The target is the EIIB subunit of a PTS transporter from Brachyspira, or possibly one domain of it. Subunits of this family pass a phosphate group to incoming sugars.

Target sequence: MDIKKIASDIVQVAGKENIISVSSCATRLRLIVKDRSLIDDAKMQAIDGVNGVFFNSNQYQIVLGTEIVKNVYDAVVALGVSGINK

The starting binder is a nanobody: QVQLVETGGGLVQTGGSLRLSCKASGRTDSIFAMGWFRQAPGKERDFVAKIKWILGSITYADSVKGRFTISRDNASNMVYLLMNNLKPEDTAVYYCAAGILRREPGGYLLVYAYWGQGTQVTVSS

Backbone model:
């Protein structure tokens, strides 16, 4: 599984300038975004490693599973997105 | 309802090749991804390869990269697994699976909801 490509694709589909911050939990990457309507859910769902897409609690949530979520979070932060994990 | 039928399994010598086919029928417009999984005797089912419909993204298990190729025929709803340079450890029942997006509160979840009966691949030394 290519973690860097997954992270790059997520940022591209969400729009780097549209992402305010990123966090993660057990299975999900969570994006606070400026405009949720700019994100194409079908394109996000099509990304390798993505198992689900949700918009809950005013957050755009991407289900990645326990094995890769931390690594994808780190890669998204490395692309210049503001991370809010502790 | 989606029905999946695998074909192409058999006995082959080490270093040989096989091509598995999976035909999807029924409500195939609901399919978001197709994949191949395998289960050797006494082991858990392992991921082999998958292909998603929209961007055509392809993923392989590390153990098969460079030897196996998944491909899709859009016109016939067929998915293929070309297996080259086969090894005894590739011996397993190979399953085709179809993934759909199941609607959930607040979003969608990709689930492999449909499975074929499996086709036996045996690689002799």
């Amino acid at each position: 599984m290519d973690i860097k490509k997954i992270a790059s694709d997520i940022v591209q589909v969400a729009g780097k300038e549209n992402i305010i911050s990123v966090s993660s939990c057990a299975t999900r990457l969570r994006l606070i975004v400026k405009d949720r309507s700019l994100i194409d859910d079908a394109k996000m769902q099509a990304i390798d490693g993505v198992n689900g897409v949700f918009f809950n609690s005013n957050q755009y949530q991407i289900v990645l599973g326990t094995e890769i979520v931390k690594n994808v979070y780190d890669a998204v932060v490395a692309l210049g997105v503001s991370g809010i994990n502790k | 309802q989606v029905q999946l039928v695998e074909t192409g399994g058999g006995l082959v010598q080490t270093g040989g090749s096989l091509r598995l086919s999976c035909k999807a029928s029924g409500r195939t417009d609901s399919i978001f991804a197709m994949g191949w999984f395998r289960q050797a005797p006494g082991k858990e089912r392992d991921f082999v390869a998958k292909i998603k419909w929209i961007l055509g993204s392809i993923t392989y298990a590390d153990s098969v990269k460079g030897r196996f190729t998944i491909s899709r025929d859009n016109a016939s709803n067929m998915v293929y697994l070309l297996m080259n340079n086969l090894k005894p450890e590739d011996t397993a029942v190979y399953y085709c699976a179809a993934g759909i997006l199941r609607r959930e509160p607040g979003g969608y979840l990709l689930v492999y909801a449909y499975w074929g009966q499996g086709t036996q691949v045996t690689v002799s030394s």

The site considered here comprises a helical stretch of the target around Gln45, the loop containing Asp48, and the strand from Asn51 to Asn56. Both chains are numbered sequentially, without antibody-specific numbering. All structures and binding outcomes described here are computed, not measured.

## Mutant 1: G106Q

The starting design, for now the current lead, has no reliably modelled position on the target, so its CDR3 residue Gly106 has no assignable contacts. For the binder carrying G106Q, predicted association is disfavored relative to the lead. The mutant is equally unplaced, so contacts offer no explanation.

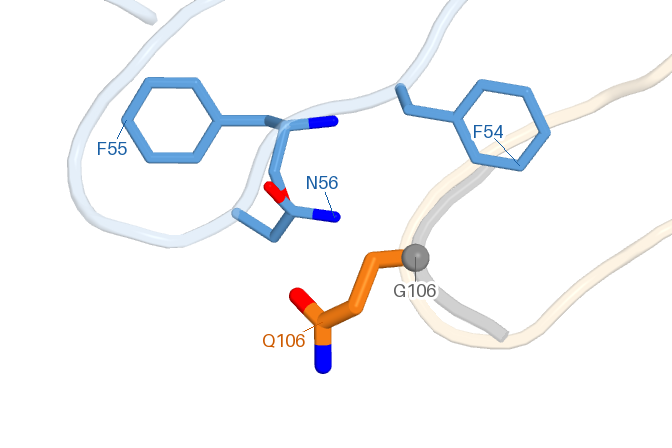
G106Q near target residues Phe54, Phe55 and Asn56, with the old side chain in gray, the new one in orange and the target's residues in blue. The close-ups each come from a single predicted structure, whose polar contacts are dashed; the discussion ignores those that don't recur across predictions.

## Mutant 2: G107S

The neighboring Gly107, also without known partners, becomes serine. With G107S included, the binder is expected to underperform the current lead. Its placement stays uncertain, and the cause cannot be traced.

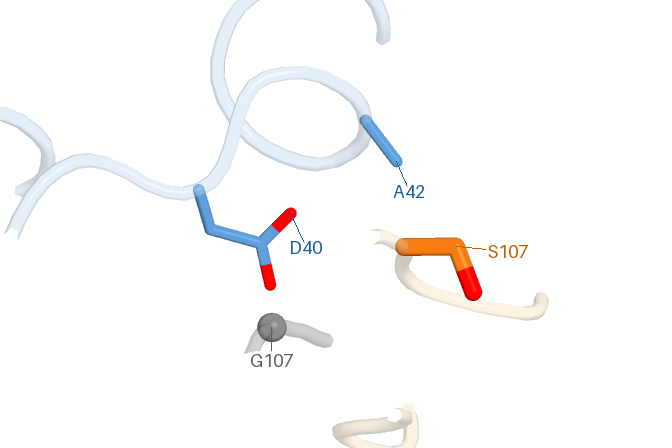
G107S near target residues Asp40 and Ala42, with the old binder laid onto the new pose.

## Mutant 3: I54L

In CDR2, Ile54, which has no defined contacts, is swapped for its isomer leucine. Under I54L, predicted affinity moves upward, and the mutant becomes the current lead. The complex now has a credible geometry, with binder Leu54 resting against Ala42, Lys43 and Ala46 of the target helix. Moving the branch one carbon away from the backbone probably lets the side chain fit this shallow surface more closely.

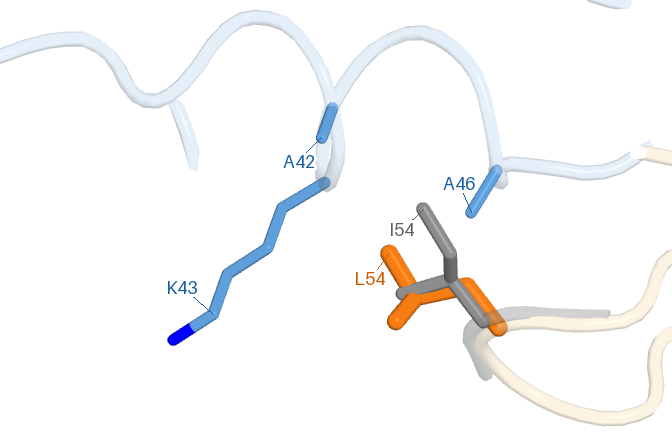
I54L with target residues Ala42, Lys43 and Ala46.

## Mutant 4: G106K

In the current lead, binder Gly106 shares a backbone hydrogen bond with target Phe55. The prediction for G106K flags a loss of affinity. The mutant no longer docks convincingly, perhaps because a long side chain crowds the loop or restricts a bend that glycine allows.

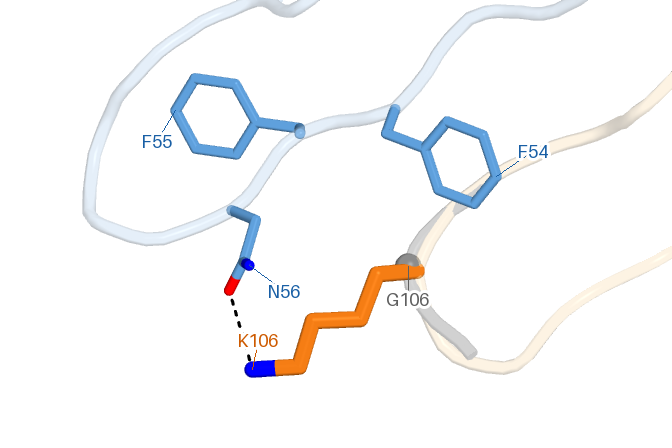
G106K with target residues Phe54, Phe55 and Asn56.

## Mutant 5: G107P

Binder Gly107 only grazes target Val53 and Phe54. Benchmarked against the current lead, the G107P variant ranks far lower for predicted binding. No dependable pose remains. Proline adds bulk and locks the backbone, either of which could keep CDR3 from lying along the target strand.

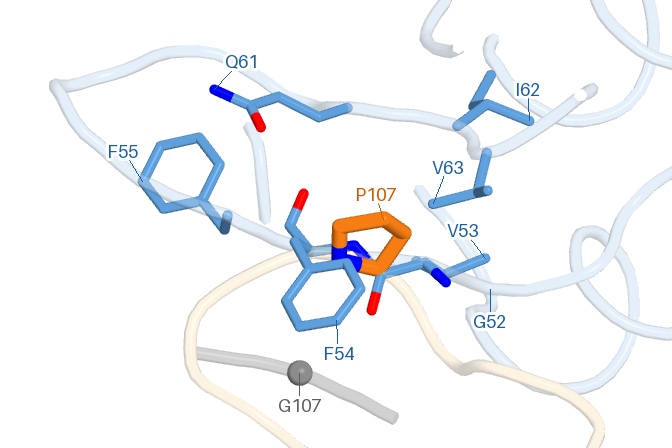
G107P laid onto the earlier design's pose, with target residues including Val53, Phe54 and Phe55.

## Mutant 6: L110I

The backbone of binder Leu110, in CDR3, is hydrogen-bonded to that of target Asn51. For the binder carrying L110I, modelled association is strongly disfavored relative to the current lead, and the pose becomes uncertain. Isoleucine could make the same bond, so that contact does not explain the result; branching next to the backbone may disturb the loop.

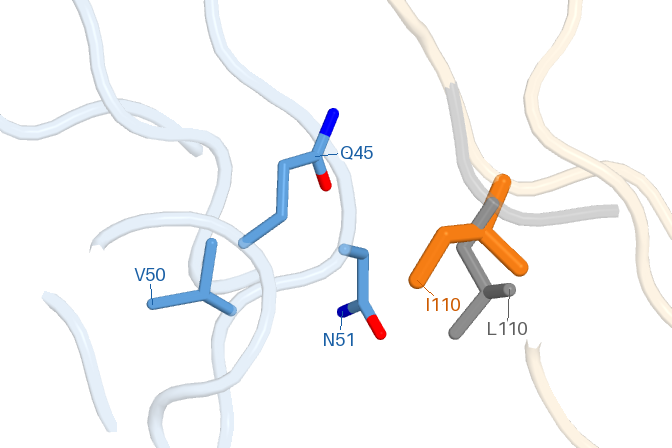
L110I with target residues Gln45, Val50 and Asn51.

## Mutant 7: L109E

Binder Leu109 lies against the ring of target Phe54. With L109E included, the binder is predicted to fall far short of the current lead. It loses its defined position, plausibly because a carboxylate is a poor partner for an aromatic face and is costly to remove from water.

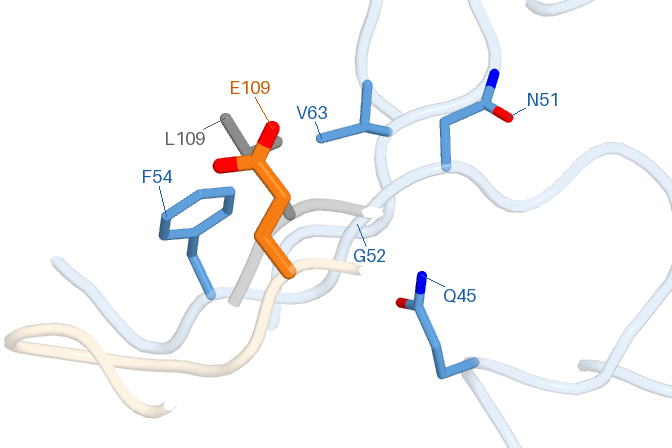
L109E with target residues including Gly52, Phe54 and Val63.

## Mutant 8: G107T

Threonine replaces binder Gly107, which lightly brushes target Val53 and Phe54. Under G107T, computed affinity moves sharply downward, and no trustworthy pose is found. Threonine keeps the backbone NH that proline lacks, which suggests that having a side chain at all is the difficulty.

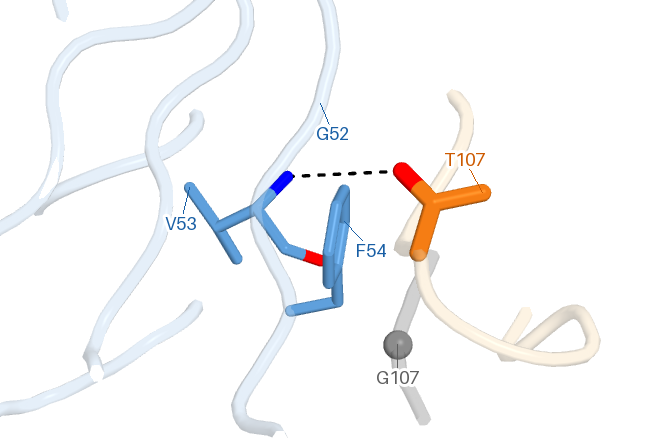
G107T with target residues Gly52, Val53 and Phe54.

## Mutant 9: G107L

The same glycine, skimming target Val53 and Phe54, now becomes leucine. For G107L, the model flags a large loss of affinity, again without a settled pose. Polar, cyclic and hydrophobic replacements all fare poorly, so the position likely needs glycine's small size or flexibility.

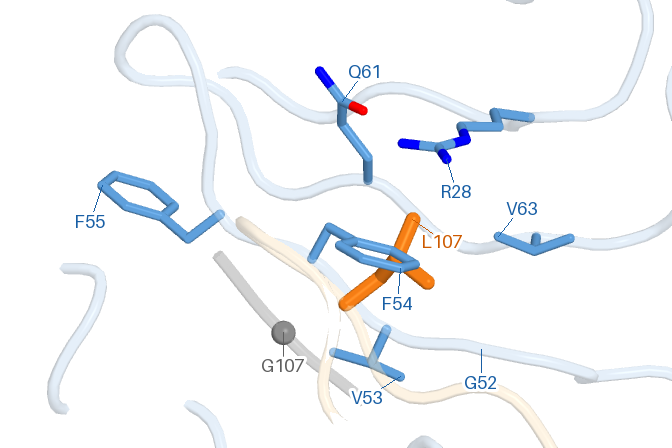
G107L laid onto the earlier design's pose, with target residues including Val53, Phe54 and Val63.

## Mutant 10: G106Q with Leu54

G106Q is now made in the current lead, where binder Gly106 pairs with the backbone of target Phe55. Benchmarked against that lead, the variant ranks far lower for predicted binding. As with lysine, the binder cannot be placed reliably, suggesting that long side chains fit poorly here whether charged or neutral.

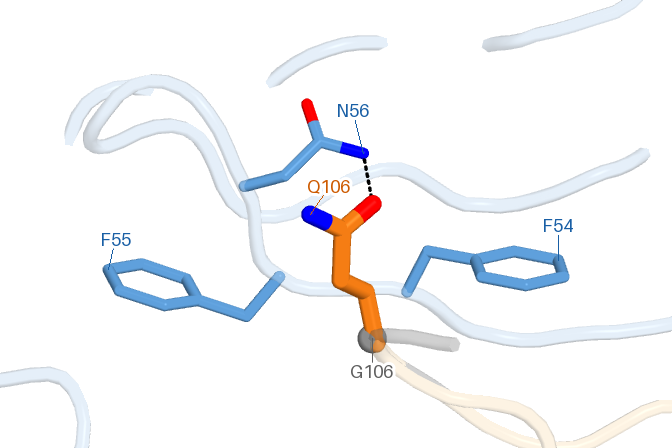
G106Q with target residues Phe54, Phe55 and Asn56.

## Mutant 11: Y108S

Binder Tyr108, in CDR3, engages the target through a backbone hydrogen bond with Val53. For the binder carrying Y108S, predicted association is favored over the current lead, and the swap is carried forward. Ser108 keeps that bond and adds one to target Gln45. Its short side chain appears to place a hydroxyl beside the glutamine amide, whereas tyrosine holds its hydroxyl much farther out.

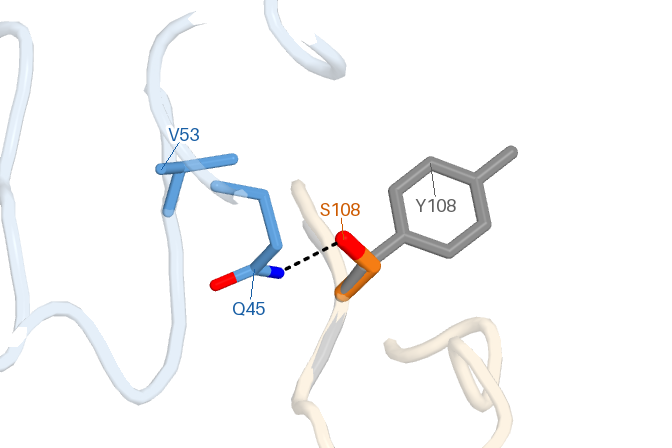
Y108S with target residues Gln45 and Val53.

## Mutant 12: L55P and G107P

Binder Leu55, in CDR2, covers target Ala46, while binder Gly107 makes glancing contact with target Val53 and Phe54. With both L55P and G107P included, the binder is expected to underperform the current lead by a wide margin. The pose is lost. G107P had a similar effect alone, so little can be inferred about L55P.

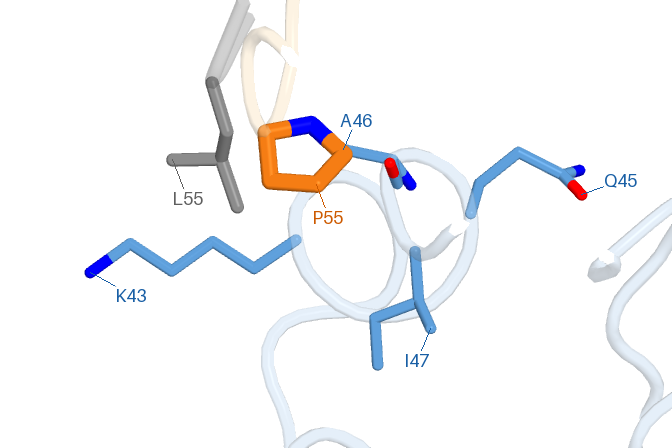
L55P laid onto the earlier design's pose, with target residues Lys43, Gln45, Ala46 and Ile47.

## Mutant 13: W53F

Binder Trp53, in CDR2, makes no persistent contact with the target. Under W53F, predicted affinity moves upward, making this mutant the current lead. Binder Phe53 has no lasting target contact either, so its own interactions do not explain the gain. The smaller ring may help the neighboring loop residues settle.

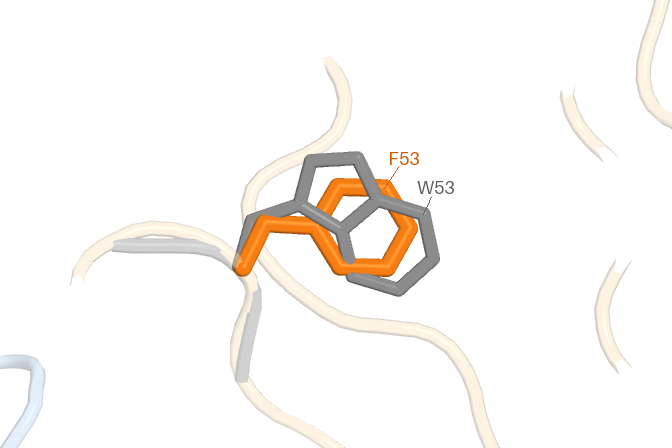
W53F, with no target residue close enough to be drawn.

## Mutant 14: S57E and S108I

Binder Ser57, in CDR2, just reaches target Ala46 and Asp48. Binder Ser108 pairs with target Val53 and, in the current lead, bonds to target Gln45 through both side chain and backbone. The prediction for S57E with S108I flags a large loss of affinity.

Glu57 forms a salt bridge with target Lys5 but sits near the like charge of target Asp9. Ile108 keeps the backbone pairing and leans on target Gln45 and Val53, yet makes neither hydrogen bond to the glutamine. Repulsion and lost polar bonds may both contribute, and the swaps cannot be separated.

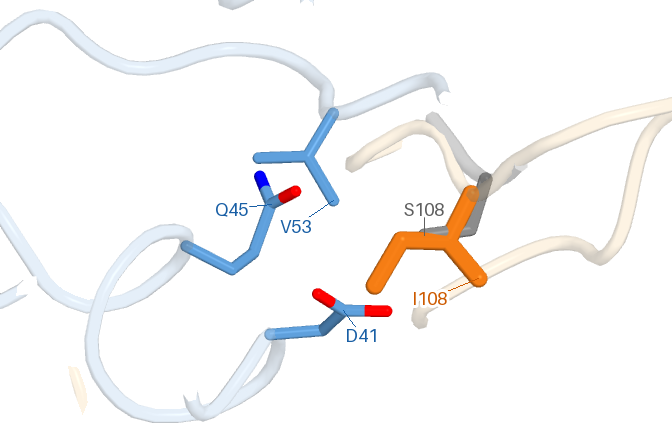
S108I with target residues Asp41, Gln45 and Val53.

## Mutant 15: L101V and S108G

Two CDR3 residues that meet target Gln45 change together: Leu101, which rests against it, and Ser108, which bonds to it and to target Val53. Benchmarked against the current lead, the variant with L101V and S108G ranks far lower for predicted binding. No clear pose survives. Shortening the leucine and removing the hydroxyl could each loosen the hold on the glutamine, though neither is tested alone.

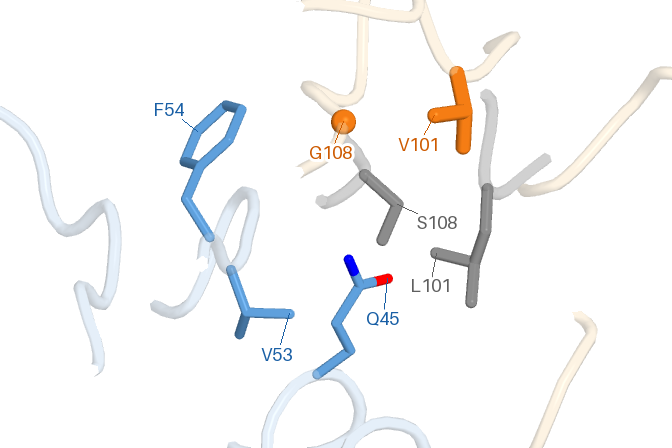
S108G and L101V with target residues Gln45, Val53 and Phe54.

## Mutant 16: G106S

Serine replaces binder Gly106, the backbone partner of target Phe55. For the binder carrying G106S, computed association is disfavored relative to the current lead. Ser106 retains the pairing and gains a hydrogen bond to target Asn56, but the backbone of binder Ser108 loses its bond to target Gln45. Even a small side chain seems to shift the loop, at a cost the new bond does not repay.

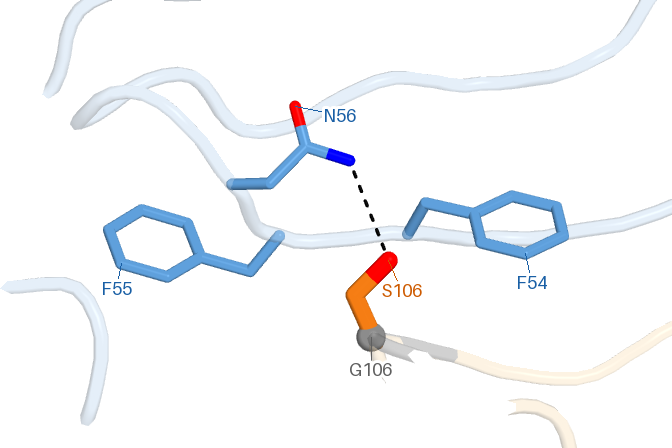
G106S with target residues Phe54, Phe55 and Asn56.

## Mutant 17: S108Y

Binder Ser108, bonded to target Gln45 and Val53, reverts to tyrosine. With S108Y included, the binder is predicted to underperform the current lead. Only the backbone bond with the valine remains. This mirrors Y108S and supports the inference that serine's advantage lies in its bonds to the glutamine.

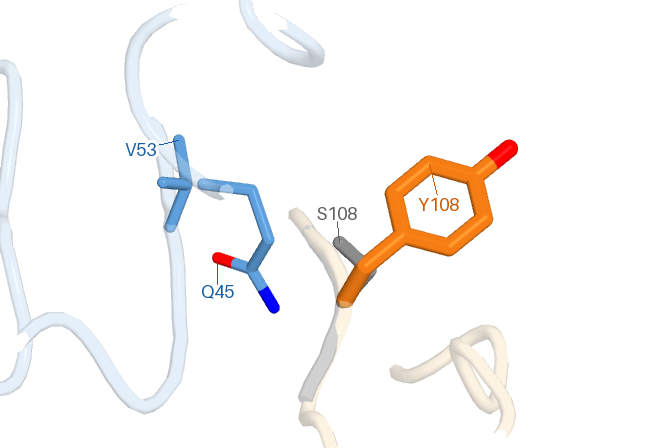
S108Y with target residues Gln45 and Val53.

## Mutant 18: L54F

Binder Leu54 sits against target Ala42, Lys43 and Ala46. Under L54F, modelled affinity drops steeply below that of the current lead. The new ring touches the same residues, but the backbone bond from binder Ser108 to target Gln45 disappears. The extra bulk may displace the binder; taken with the isoleucine result, this suggests that shape matters here as well as hydrophobicity.

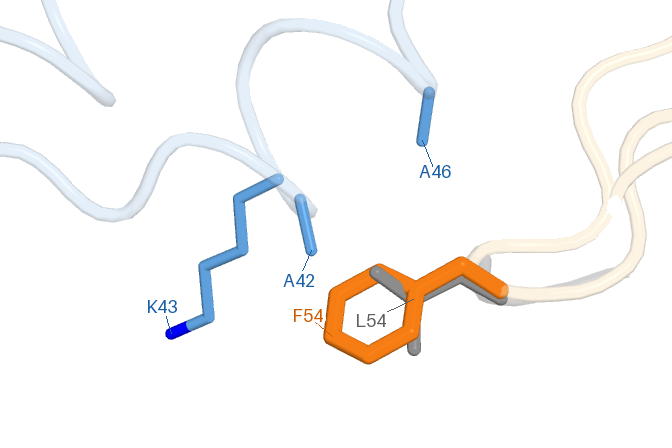
L54F with target residues Ala42, Lys43 and Ala46.

## Mutant 19: S57T and T59H

In CDR2, Ser57 has only marginal contact with target Ala46 and Asp48, while Thr59 lies against that aspartate and hydrogen-bonds to it. For S57T with T59H, the model flags a gain in affinity, and both swaps are kept.

Thr57 bonds to the backbone of target Ala46 and presses against target Asp48. His59 preserves both kinds of contact with the aspartate and also reaches target Met1. The slightly larger polar side chains probably fill this edge of the interface better, although neither can be credited alone.

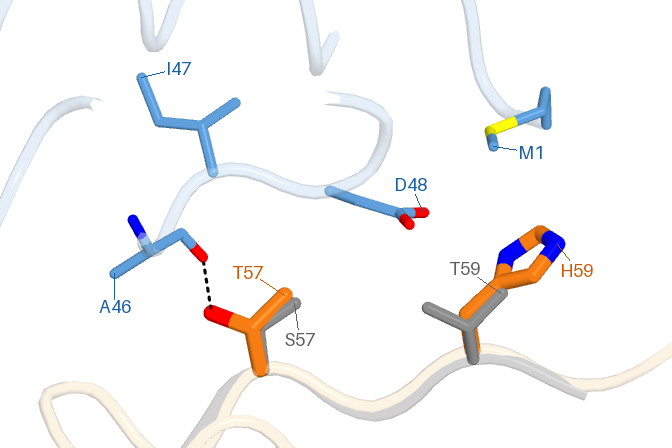
T59H and S57T with target residues Met1, Ala46, Ile47 and Asp48.

## The resulting design

The best design overall combines W53F, I54L, S57T, T59H and Y108S. It ranks far above the starting nanobody for predicted binding, and its interface is modelled with confidence.

Final sequence: QVQLVETGGGLVQTGGSLRLSCKASGRTDSIFAMGWFRQAPGKERDFVAKIKFLLGTIHYADSVKGRFTISRDNASNMVYLLMNNLKPEDTAVYYCAAGILRREPGGSLLVYAYWGQGTQVTVSS

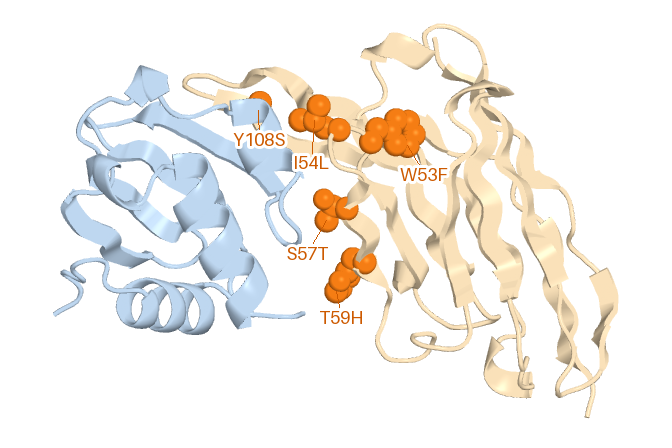
The whole final complex, with the target in pale blue, the binder in pale orange and the side chains that differ from the start as orange spheres.

## What the predictions favor

Along the target strand, the predictions favor a CDR3 that pairs backbone to backbone, with binder positions 106, 108 and 110 meeting target Phe55, Val53 and Asn51. They prefer glycine at 106 and 107, serine at 108 for its bonds to target Gln45, and leucine at 109 and 110. Binder Leu109 and Glu104 both lie against target Phe54.

On the target helix, they favor leucine at binder position 54, with binder Phe32, Leu55 and Leu101 adding nonpolar contact around target Gln45 and Ala46. The adjoining loop is met by polar groups: binder Lys52, never varied, bonds to the target backbone at Gln45, Ile47 and Val50, while binder Thr57 and His59 together engage target Asp48. Just off the interface, phenylalanine is preferred to tryptophan at binder position 53.

In the binder, the predictions argue against side chains at 106 or 107, tyrosine at 108, a negative charge at 109, isoleucine at 54 or 110, and phenylalanine at 54. They also discourage accepting a new contact at the price of the hydrogen bonds to target Gln45.